# Designing a minibinder against transaldolase

The target is transaldolase from Chlamydiia.

Target sequence: MEVWIDSIQLDTIRTAKALGLLHGVTTNPSILPKSKELLTIQQLLDNQEGPITVQVRDKDSCSMLEQALALEEISERIIVKIPVTQEGLKAIHVLSKKGIQIMATIVFSASQYLFAAKAGATYVAPYYSGINKSGLNADQELMHMLDMKERYKFPTKLLAASLQNLEDIQRCIDIGVDAITLKDSLFFEWIKDHPLTQERERNFLITSID

Starting binder sequence: MSREDLDRLNRIVRRFADEVERRYGPDVLEEFLETFEEYYRNSPGLSVEQYEEFLRKLAKYLEYEYRKRQRQ

The predicted pose of the binder on its target:
Amino acid sequence: MEVWIDSIQLDTIRTAKALGLLHGVTTNPSILPKSKELLTIQQLLDNQEGPITVQVRDKDSCSMLEQALALEEISERIIVKIPVTQEGLKAIHVLSKKGIQIMATIVFSASQYLFAAKAGATYVAPYYSGINKSGLNADQELMHMLDMKERYKFPTKLLAASLQNLEDIQRCIDIGVDAITLKDSLFFEWIKDHPLTQERERNFLITSID
Amino acid sequence: MSREDLDRLNRIVRRFADEVERRYGPDVLEEFLETFEEYYRNSPGLSVEQYEEFLRKLAKYLEYEYRKRQRQ
């Protein structure tokens, strides 16, 4: 399972890298300001070796396509995020035929996994907490996505986003998602040393002082 | 960075800046210079070749932004 960081904070990224946990970095327009877009992209590229995601900011397929091509020219390590709208699916379809890696985003249903996978997306990123808030069952939707992936042999990876707590992480692992992406606070909560591990380590160190 | 590397970098920056101003005008040139100055401050100690690679990325990015503005 891939572990991604959903943040531009270099301290979080460097910590995940130092622990050997980091696969890549996801971003979105709320954390990647347009005025600092290229500078922030380059900082993320400079501070780890994995992919980073950058979301298109336009709604029509032609503009999405042009922006995706411009982002790809910056670095081959950029995976372009495209919303799973009809216009987005048109752009994903064209870009995937060009061999460009795409993450389909703003995903709330199992049908949207099918649409994105058939369009040739590299990843599909469902919003776990958003699915639950919409009155659906996020666990069930993710299980349906993985059932489709296995049944129809789609190469499209499932990356769970918008996880809110440790229980969400464990549920996604138990479901068998291909990847998770974690915001700063949840990542640090997840990697926190277990109290019993710390207690046993201290006990062994006391014994070894002599 | 050596004095020789700094002189070389300055010549490369001027070459890009002249081309950016010629193609896209003084406002885009200002964006180009301000952005490179911030990158240089935030990432000191890179090679001249690494800074040149960023200058190429920056020029292409600003070209895309310029063309998008012209369509609006």

All structures here are computer models, and every effect on binding is an estimate drawn from them that has not been tested by experiment.

## Polar contacts of helices 2 and 3

The first mutant combines the binder substitutions p.Tyr39Leu and p.Lys60Asn, and its modelled interaction is much weaker than that of the starting design. Before the change, Tyr39 in the binder's helix 2 rests against target Leu39 and Gln42 and makes a hydrogen bond to target Asp46. Lys60, in helix 3, only grazes target Glu73. The mutant cannot be placed on the target with confidence, so there are no new contacts to examine. Leucine has neither the reach of tyrosine nor a hydrogen-bonding group, which makes position 39 a plausible cause, but the two substitutions are not separated. The starting design stays.

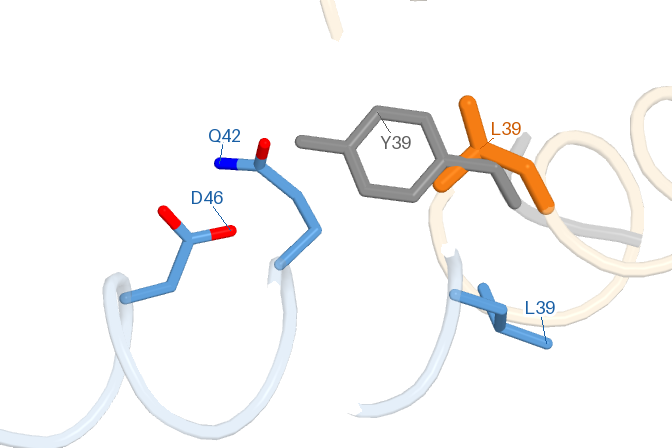
Binder substitution p.Tyr39Leu near target Leu39, Gln42 and Asp46, with the old side chain in gray, the new one in orange and target residues in blue. These views use one predicted model apiece and draw its polar contacts as dashes; some don't hold up in repeat predictions, and the text doesn't count them.

Pairing p.Glu38Lys with p.Lys68Arg is expected to reduce affinity sharply. Glu38, in binder helix 2, forms a salt bridge with Lys36 in a target loop and lies against target Leu39. Lysine preserves the packing, but a positive side chain cannot pair with another lysine, and the bridge disappears. In helix 3, Arg68 keeps the salt bridge that Lys68 makes with target Asp58, while also bringing its charge close to target Lys34. Lost attraction and added repulsion could both contribute. Neither substitution is kept.

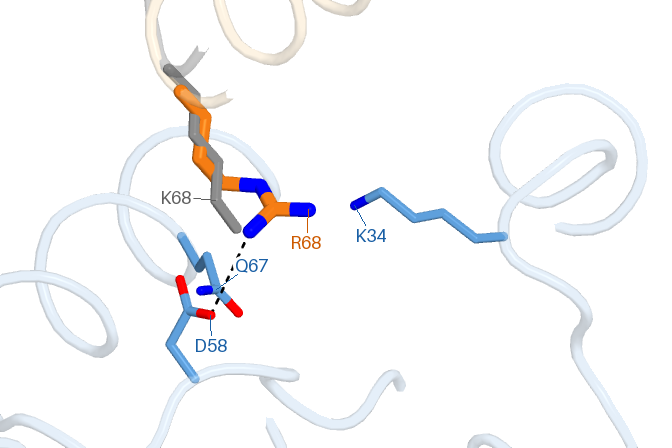
Binder substitution p.Lys68Arg, shown with target Lys34, Asp58 and Gln67.

With p.Glu65Lys and p.Arg71Leu, both in helix 3, predicted affinity is about the same as for the starting design. Binder Glu65 originally pairs with target Lys34, and binder Arg71 with target Glu66. Neither replacement holds a steady contact with the target, and the bridge from binder Lys68 to target Asp58 also goes. Meanwhile, binder Arg67 takes over the pairing with target Glu66. Long charged side chains are flexible, and this exchange of partners may offset some of the loss. The starting design remains the best design so far.

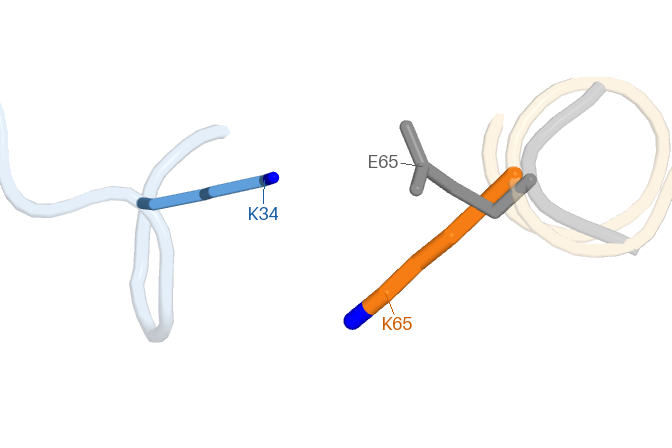
Binder substitution p.Glu65Lys beside target Lys34.

The single substitution p.Glu38Gln makes the modelled interaction weaker. Glutamine is about the size of glutamate and still packs against target Leu39, but it is neutral and forms no salt bridge with target Lys36. There are adjustments elsewhere: binder Lys57 gains a hydrogen bond to the backbone of target Ile74, and binder Tyr61 trades packing on target Glu37 for packing on Ile74. Since shape is nearly conserved, the likely lesson is that the negative charge at position 38 matters, which also fits the earlier mutant with lysine there. Glu38 is retained.

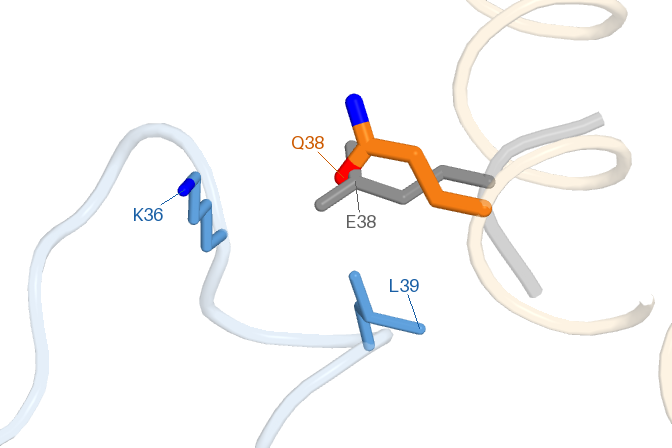
Binder substitution p.Glu38Gln, shown with target Lys36 and Leu39.

## The middle and start of helix 3

Next comes p.Tyr61Trp, which is expected to enhance affinity. Tyr61, in binder helix 3, hydrogen-bonds to target Glu37 and packs against Glu37 and Leu38. Tryptophan gives up the hydrogen bond but keeps the packing, and extends it to Ala70, Leu71 and Ile74 on another target helix. Binder Lys57 also gains the hydrogen bond to the Ile74 backbone, while binder Glu65 loses its salt bridge with target Lys34.

The larger indole ring seems to suit this mostly nonpolar patch. Covering hydrophobic surface can be worth more than a polar contact for which water competes. This mutant becomes the best design so far, and Trp61 is carried forward.

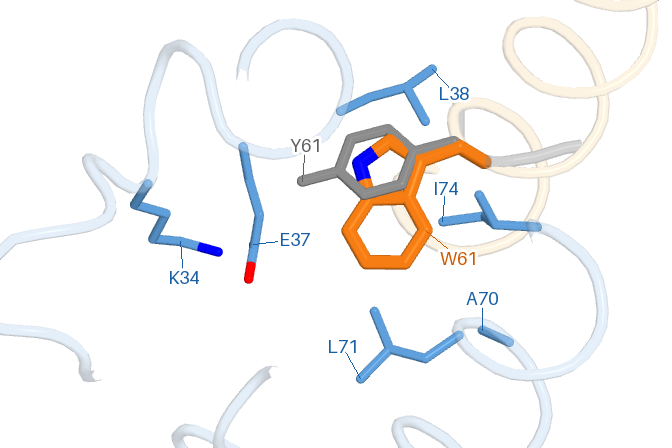
Binder substitution p.Tyr61Trp among target Lys34, Glu37, Leu38, Ala70, Leu71 and Ile74.

Introducing p.Gln50Glu leaves the modelled interaction essentially unchanged. Position 50 lies early in binder helix 3, and neither glutamine nor glutamate has a lasting contact with the target there. The added charge apparently has nothing on the target to attract or repel, and it is not adopted.

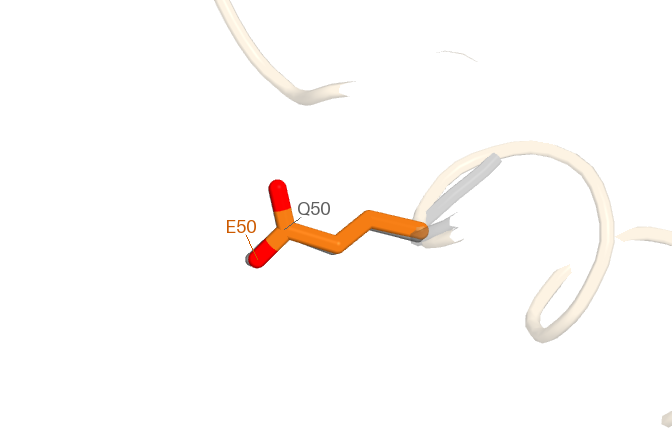
Binder substitution p.Gln50Glu, with no target residue close enough to be drawn.

## Around target Leu38, Leu39 and Glu73

Back in helix 2, p.Tyr39Trp is expected to reduce affinity relative to the best design so far. Like tyrosine, tryptophan packs against target Leu39 and Gln42 and hydrogen-bonds to target Asp46, so the contacts do not explain the result. The bulkier ring may fit less comfortably, or its NH may be less well placed than the tyrosine hydroxyl. Unlike at position 61, the larger ring reaches no new partners. The binder keeps Tyr39.

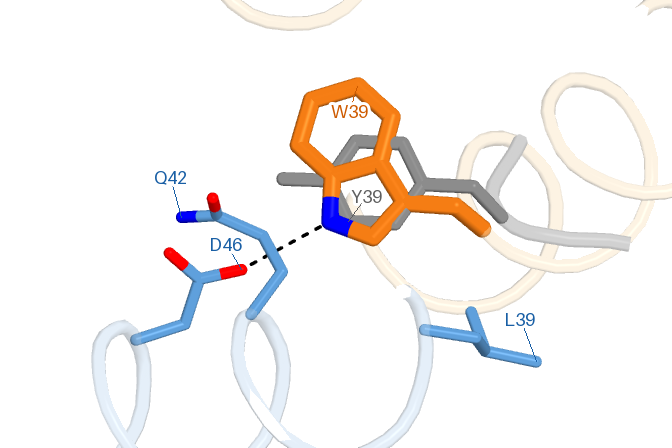
Binder substitution p.Tyr39Trp, shown with target Leu39, Gln42 and Asp46.

When p.Leu58Tyr and p.Glu65Arg are made together in helix 3, the modelled interaction gets weaker. Binder Leu58 packs against target Leu38, and tyrosine touches that same residue without adding another. Binder Glu65, which by now only brushes target Lys34, becomes an arginine with no steady target contact. The hydrogen bond from binder Lys57 to the backbone of target Ile74 is also lost. One possibility is that tyrosine crowds a space suited to leucine, although the arginine's share cannot be separated out. Both substitutions are dropped.

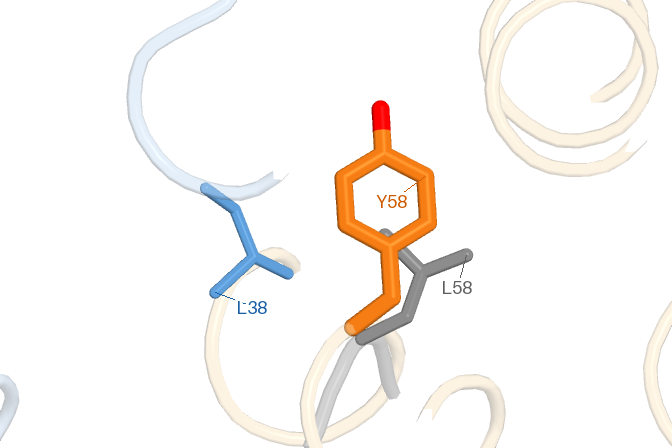
Binder substitution p.Leu58Tyr next to target Leu38.

For p.Lys60His, predicted affinity hardly moves. In the best design so far, Lys60 in binder helix 3 forms a salt bridge with target Glu73. Histidine is shorter and mostly uncharged at neutral pH, and it makes only glancing contact with that glutamate. The bridge therefore seems to contribute little, in contrast to the one made by binder Glu38. Lys60 stays in place.

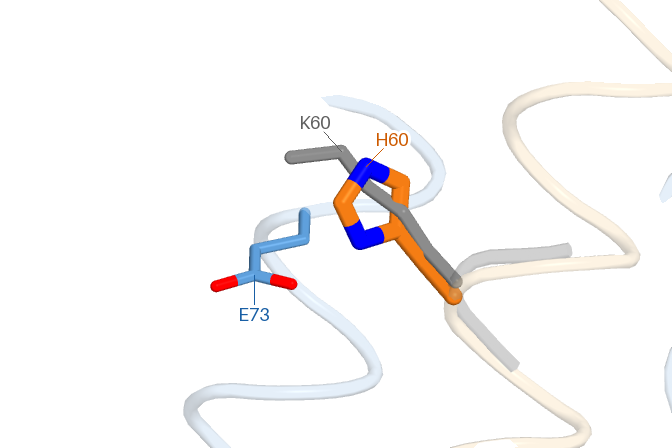
Binder substitution p.Lys60His beside target Glu73.

## The end of helix 2 and the adjoining loop

The mutant carrying p.Asn42Leu and p.Leu46Lys is expected to enhance affinity. Asn42, in binder helix 2, makes only light contact with target Gln43, whereas leucine at this position packs against target Leu39. In the binder's loop, Leu46 has no steady partner on the target, but Lys46 forms a salt bridge with target Asp46. Between the two positions, binder Ser43 gains a hydrogen bond to target Gln43.

Each new side chain matches its partner, nonpolar against nonpolar and positive against negative. Together they plausibly extend the binder's hold along this target helix, though neither can be credited alone. Both are carried forward with Trp61 as the best design so far.

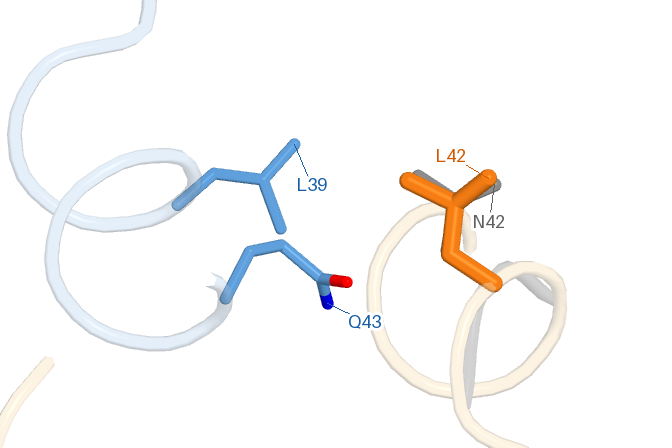
Binder substitution p.Asn42Leu, shown with target Leu39 and Gln43.

## Along helix 3 and elsewhere in the binder

With p.Glu52Arg, the modelled interaction is about as strong as before. This position in binder helix 3 makes no steady contact with the target as either glutamate or arginine. Even a full charge reversal seems to matter little without a partner across the interface, and the substitution is not kept.

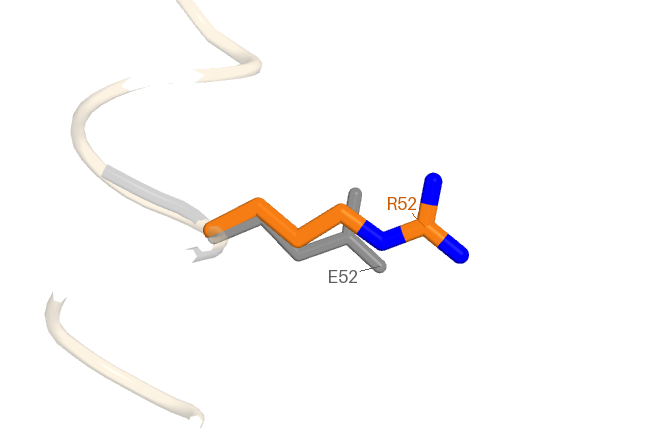
Binder substitution p.Glu52Arg, with no target residue near enough to appear.

The substitution p.Arg71Lys is expected to have little effect on affinity. At the end of binder helix 3, lysine forms the same salt bridge with target Glu66 that arginine does. Either positive group apparently serves, and the earlier mutant containing leucine here suggests that this position is tolerant in general. Arg71 remains.

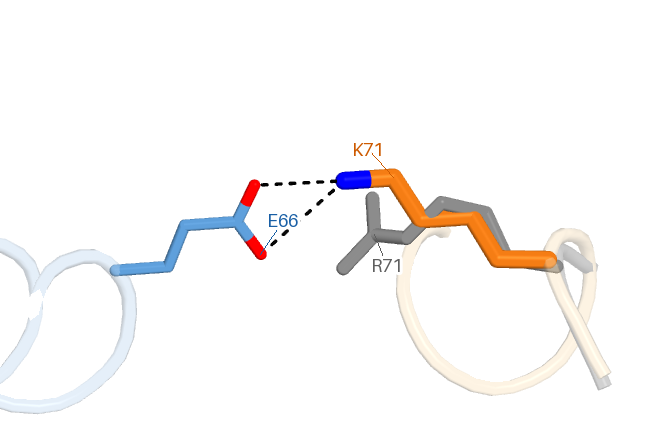
Binder substitution p.Arg71Lys next to target Glu66.

Combining p.Asn10Arg with p.Trp61Tyr makes the modelled interaction far weaker. Position 10, in binder helix 1, has no steady target contact before or after. At position 61, tyrosine hydrogen-bonds to target Lys34 and Glu37 and still packs against Leu38 and Ile74, but it loses tryptophan's packing on Glu37, Ala70 and Leu71. Binder Glu65 regains its salt bridge with target Lys34. The added polar contacts do not appear to make up for the lost packing, in keeping with the earlier direct comparison of these two rings. An indirect effect of Arg10 may add to the size of the drop. Neither change is retained.

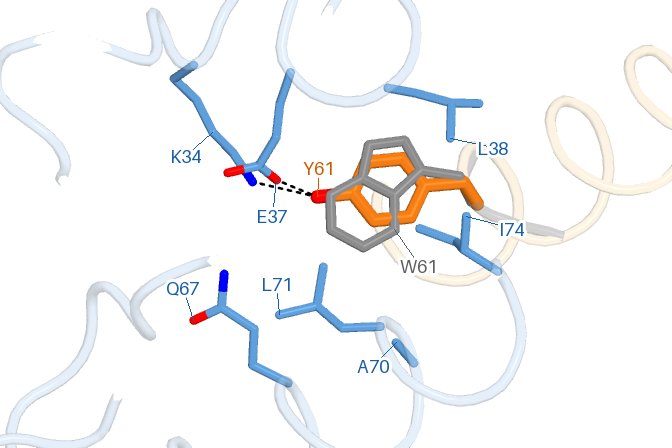
Binder substitution p.Trp61Tyr among target Lys34, Glu37, Leu38, Gln67, Ala70, Leu71 and Ile74.

After p.Tyr66Trp, predicted affinity is much the same. Although binder position 66 is in helix 3, neither ring makes a steady contact with the target. Extra aromatic surface presumably helps only where there is target surface to cover, and the binder keeps Tyr66.

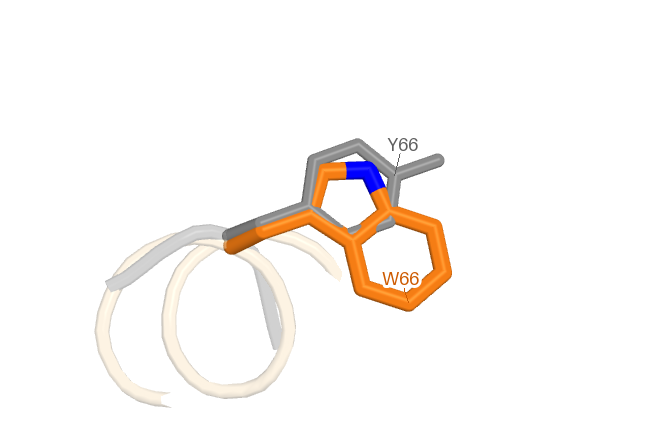
Binder substitution p.Tyr66Trp, with no target residue within drawing distance.

Together, p.Phe36Ala and p.Trp61Tyr are expected to reduce affinity. Neither phenylalanine nor alanine at position 36, in binder helix 2, holds a contact with the target. Tyr61 hydrogen-bonds to target Glu37 and packs against Leu38, Leu71 and Ile74, but lacks tryptophan's packing on Glu37 and Ala70. The smaller ring again covers less of the patch and is a likely contributor. Removing a large side chain at position 36 could also disturb the binder's own fold. The best design so far is unchanged.

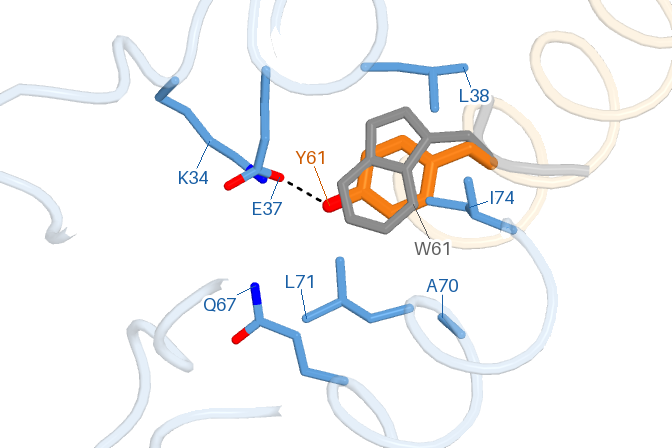
Binder substitution p.Trp61Tyr, as modelled alongside p.Phe36Ala, with target Lys34, Glu37, Leu38, Gln67, Ala70, Leu71 and Ile74.

In helix 1, p.Arg3Gln makes no appreciable difference to the modelled interaction. Neither side chain has a steady target contact at this position near the binder's amino terminus, so the charge seems unimportant for the interface. The substitution is not carried forward.

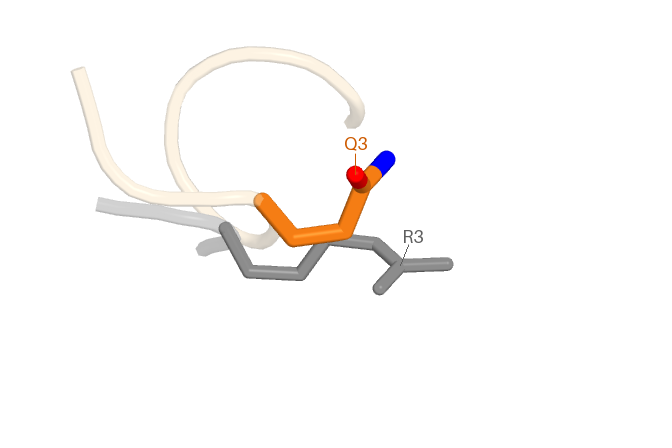
Binder substitution p.Arg3Gln, with no target residue close enough to show.

The mutant with p.Phe54Met is expected to bind about as well as the best design so far. Phe54, in binder helix 3, packs against target Leu38 and Gln42, and methionine reaches both. Its flexible, nonpolar chain seems an adequate stand-in for the ring. Binder Lys57 loses its hydrogen bond to the backbone of target Ile74 with no evident cost. Phe54 is retained.

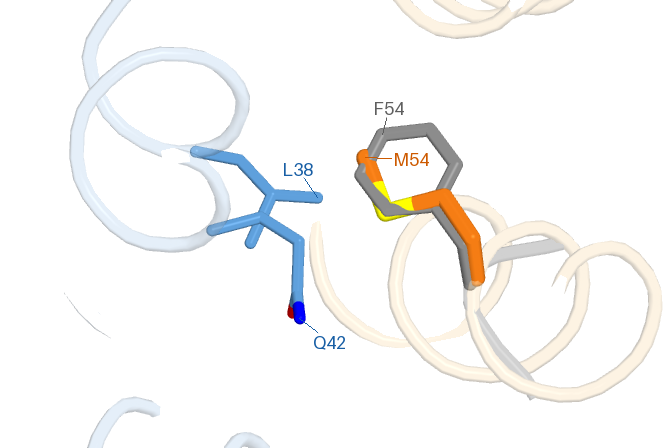
Binder substitution p.Phe54Met, shown with target Leu38 and Gln42.

## The interface as a whole

The best design overall differs from the start by p.Asn42Leu, p.Leu46Lys and p.Tyr61Trp. Its modelled interaction is much stronger than that of the starting design, and its interface is predicted with confidence.

Final binder sequence: MSREDLDRLNRIVRRFADEVERRYGPDVLEEFLETFEEYYRLSPGKSVEQYEEFLRKLAKWLEYEYRKRQRQ

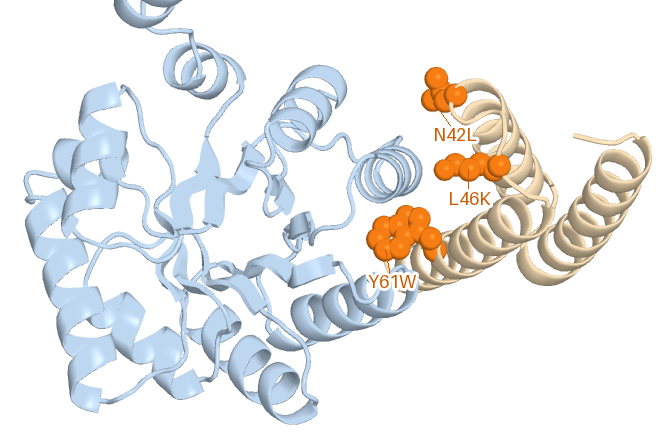
The final complex, with the target in pale blue, the binder in pale orange and the side chains that differ from the start as orange spheres.

The predictions favor a binder that covers the target's nonpolar surface with well-fitting side chains. On helix 3, this means tryptophan at position 61, spanning target Glu37, Leu38, Ala70, Leu71 and Ile74. Nearby, leucine at binder position 58 and phenylalanine or methionine at 54 cover target Leu38. Binder Lys57, which hydrogen-bonds to target Gln42 and contacts Ile74, and Tyr64, which packs against target Glu66, Gln67 and Ala70, also belong to the interface but were never varied.

On helix 2 and its loop, the models favor a negative charge at position 38 for target Lys36 and tyrosine at 39 for target Leu39, Gln42 and Asp46. They also favor the pair of leucine at 42 and lysine at 46, facing target Leu39 and Asp46 respectively. The salt bridges from binder positions 60, 65, 68 and 71 look individually less important, and the lone substitutions at 3, 50, 52 and 66 have little predicted effect.

The predictions argue against removing the charge at binder position 38, returning to tyrosine at 61, or enlarging 39 to tryptophan. Leucine at 39, tyrosine at 58 and arginine at 68, close to target Lys34, also call for caution, though each was examined only alongside another substitution.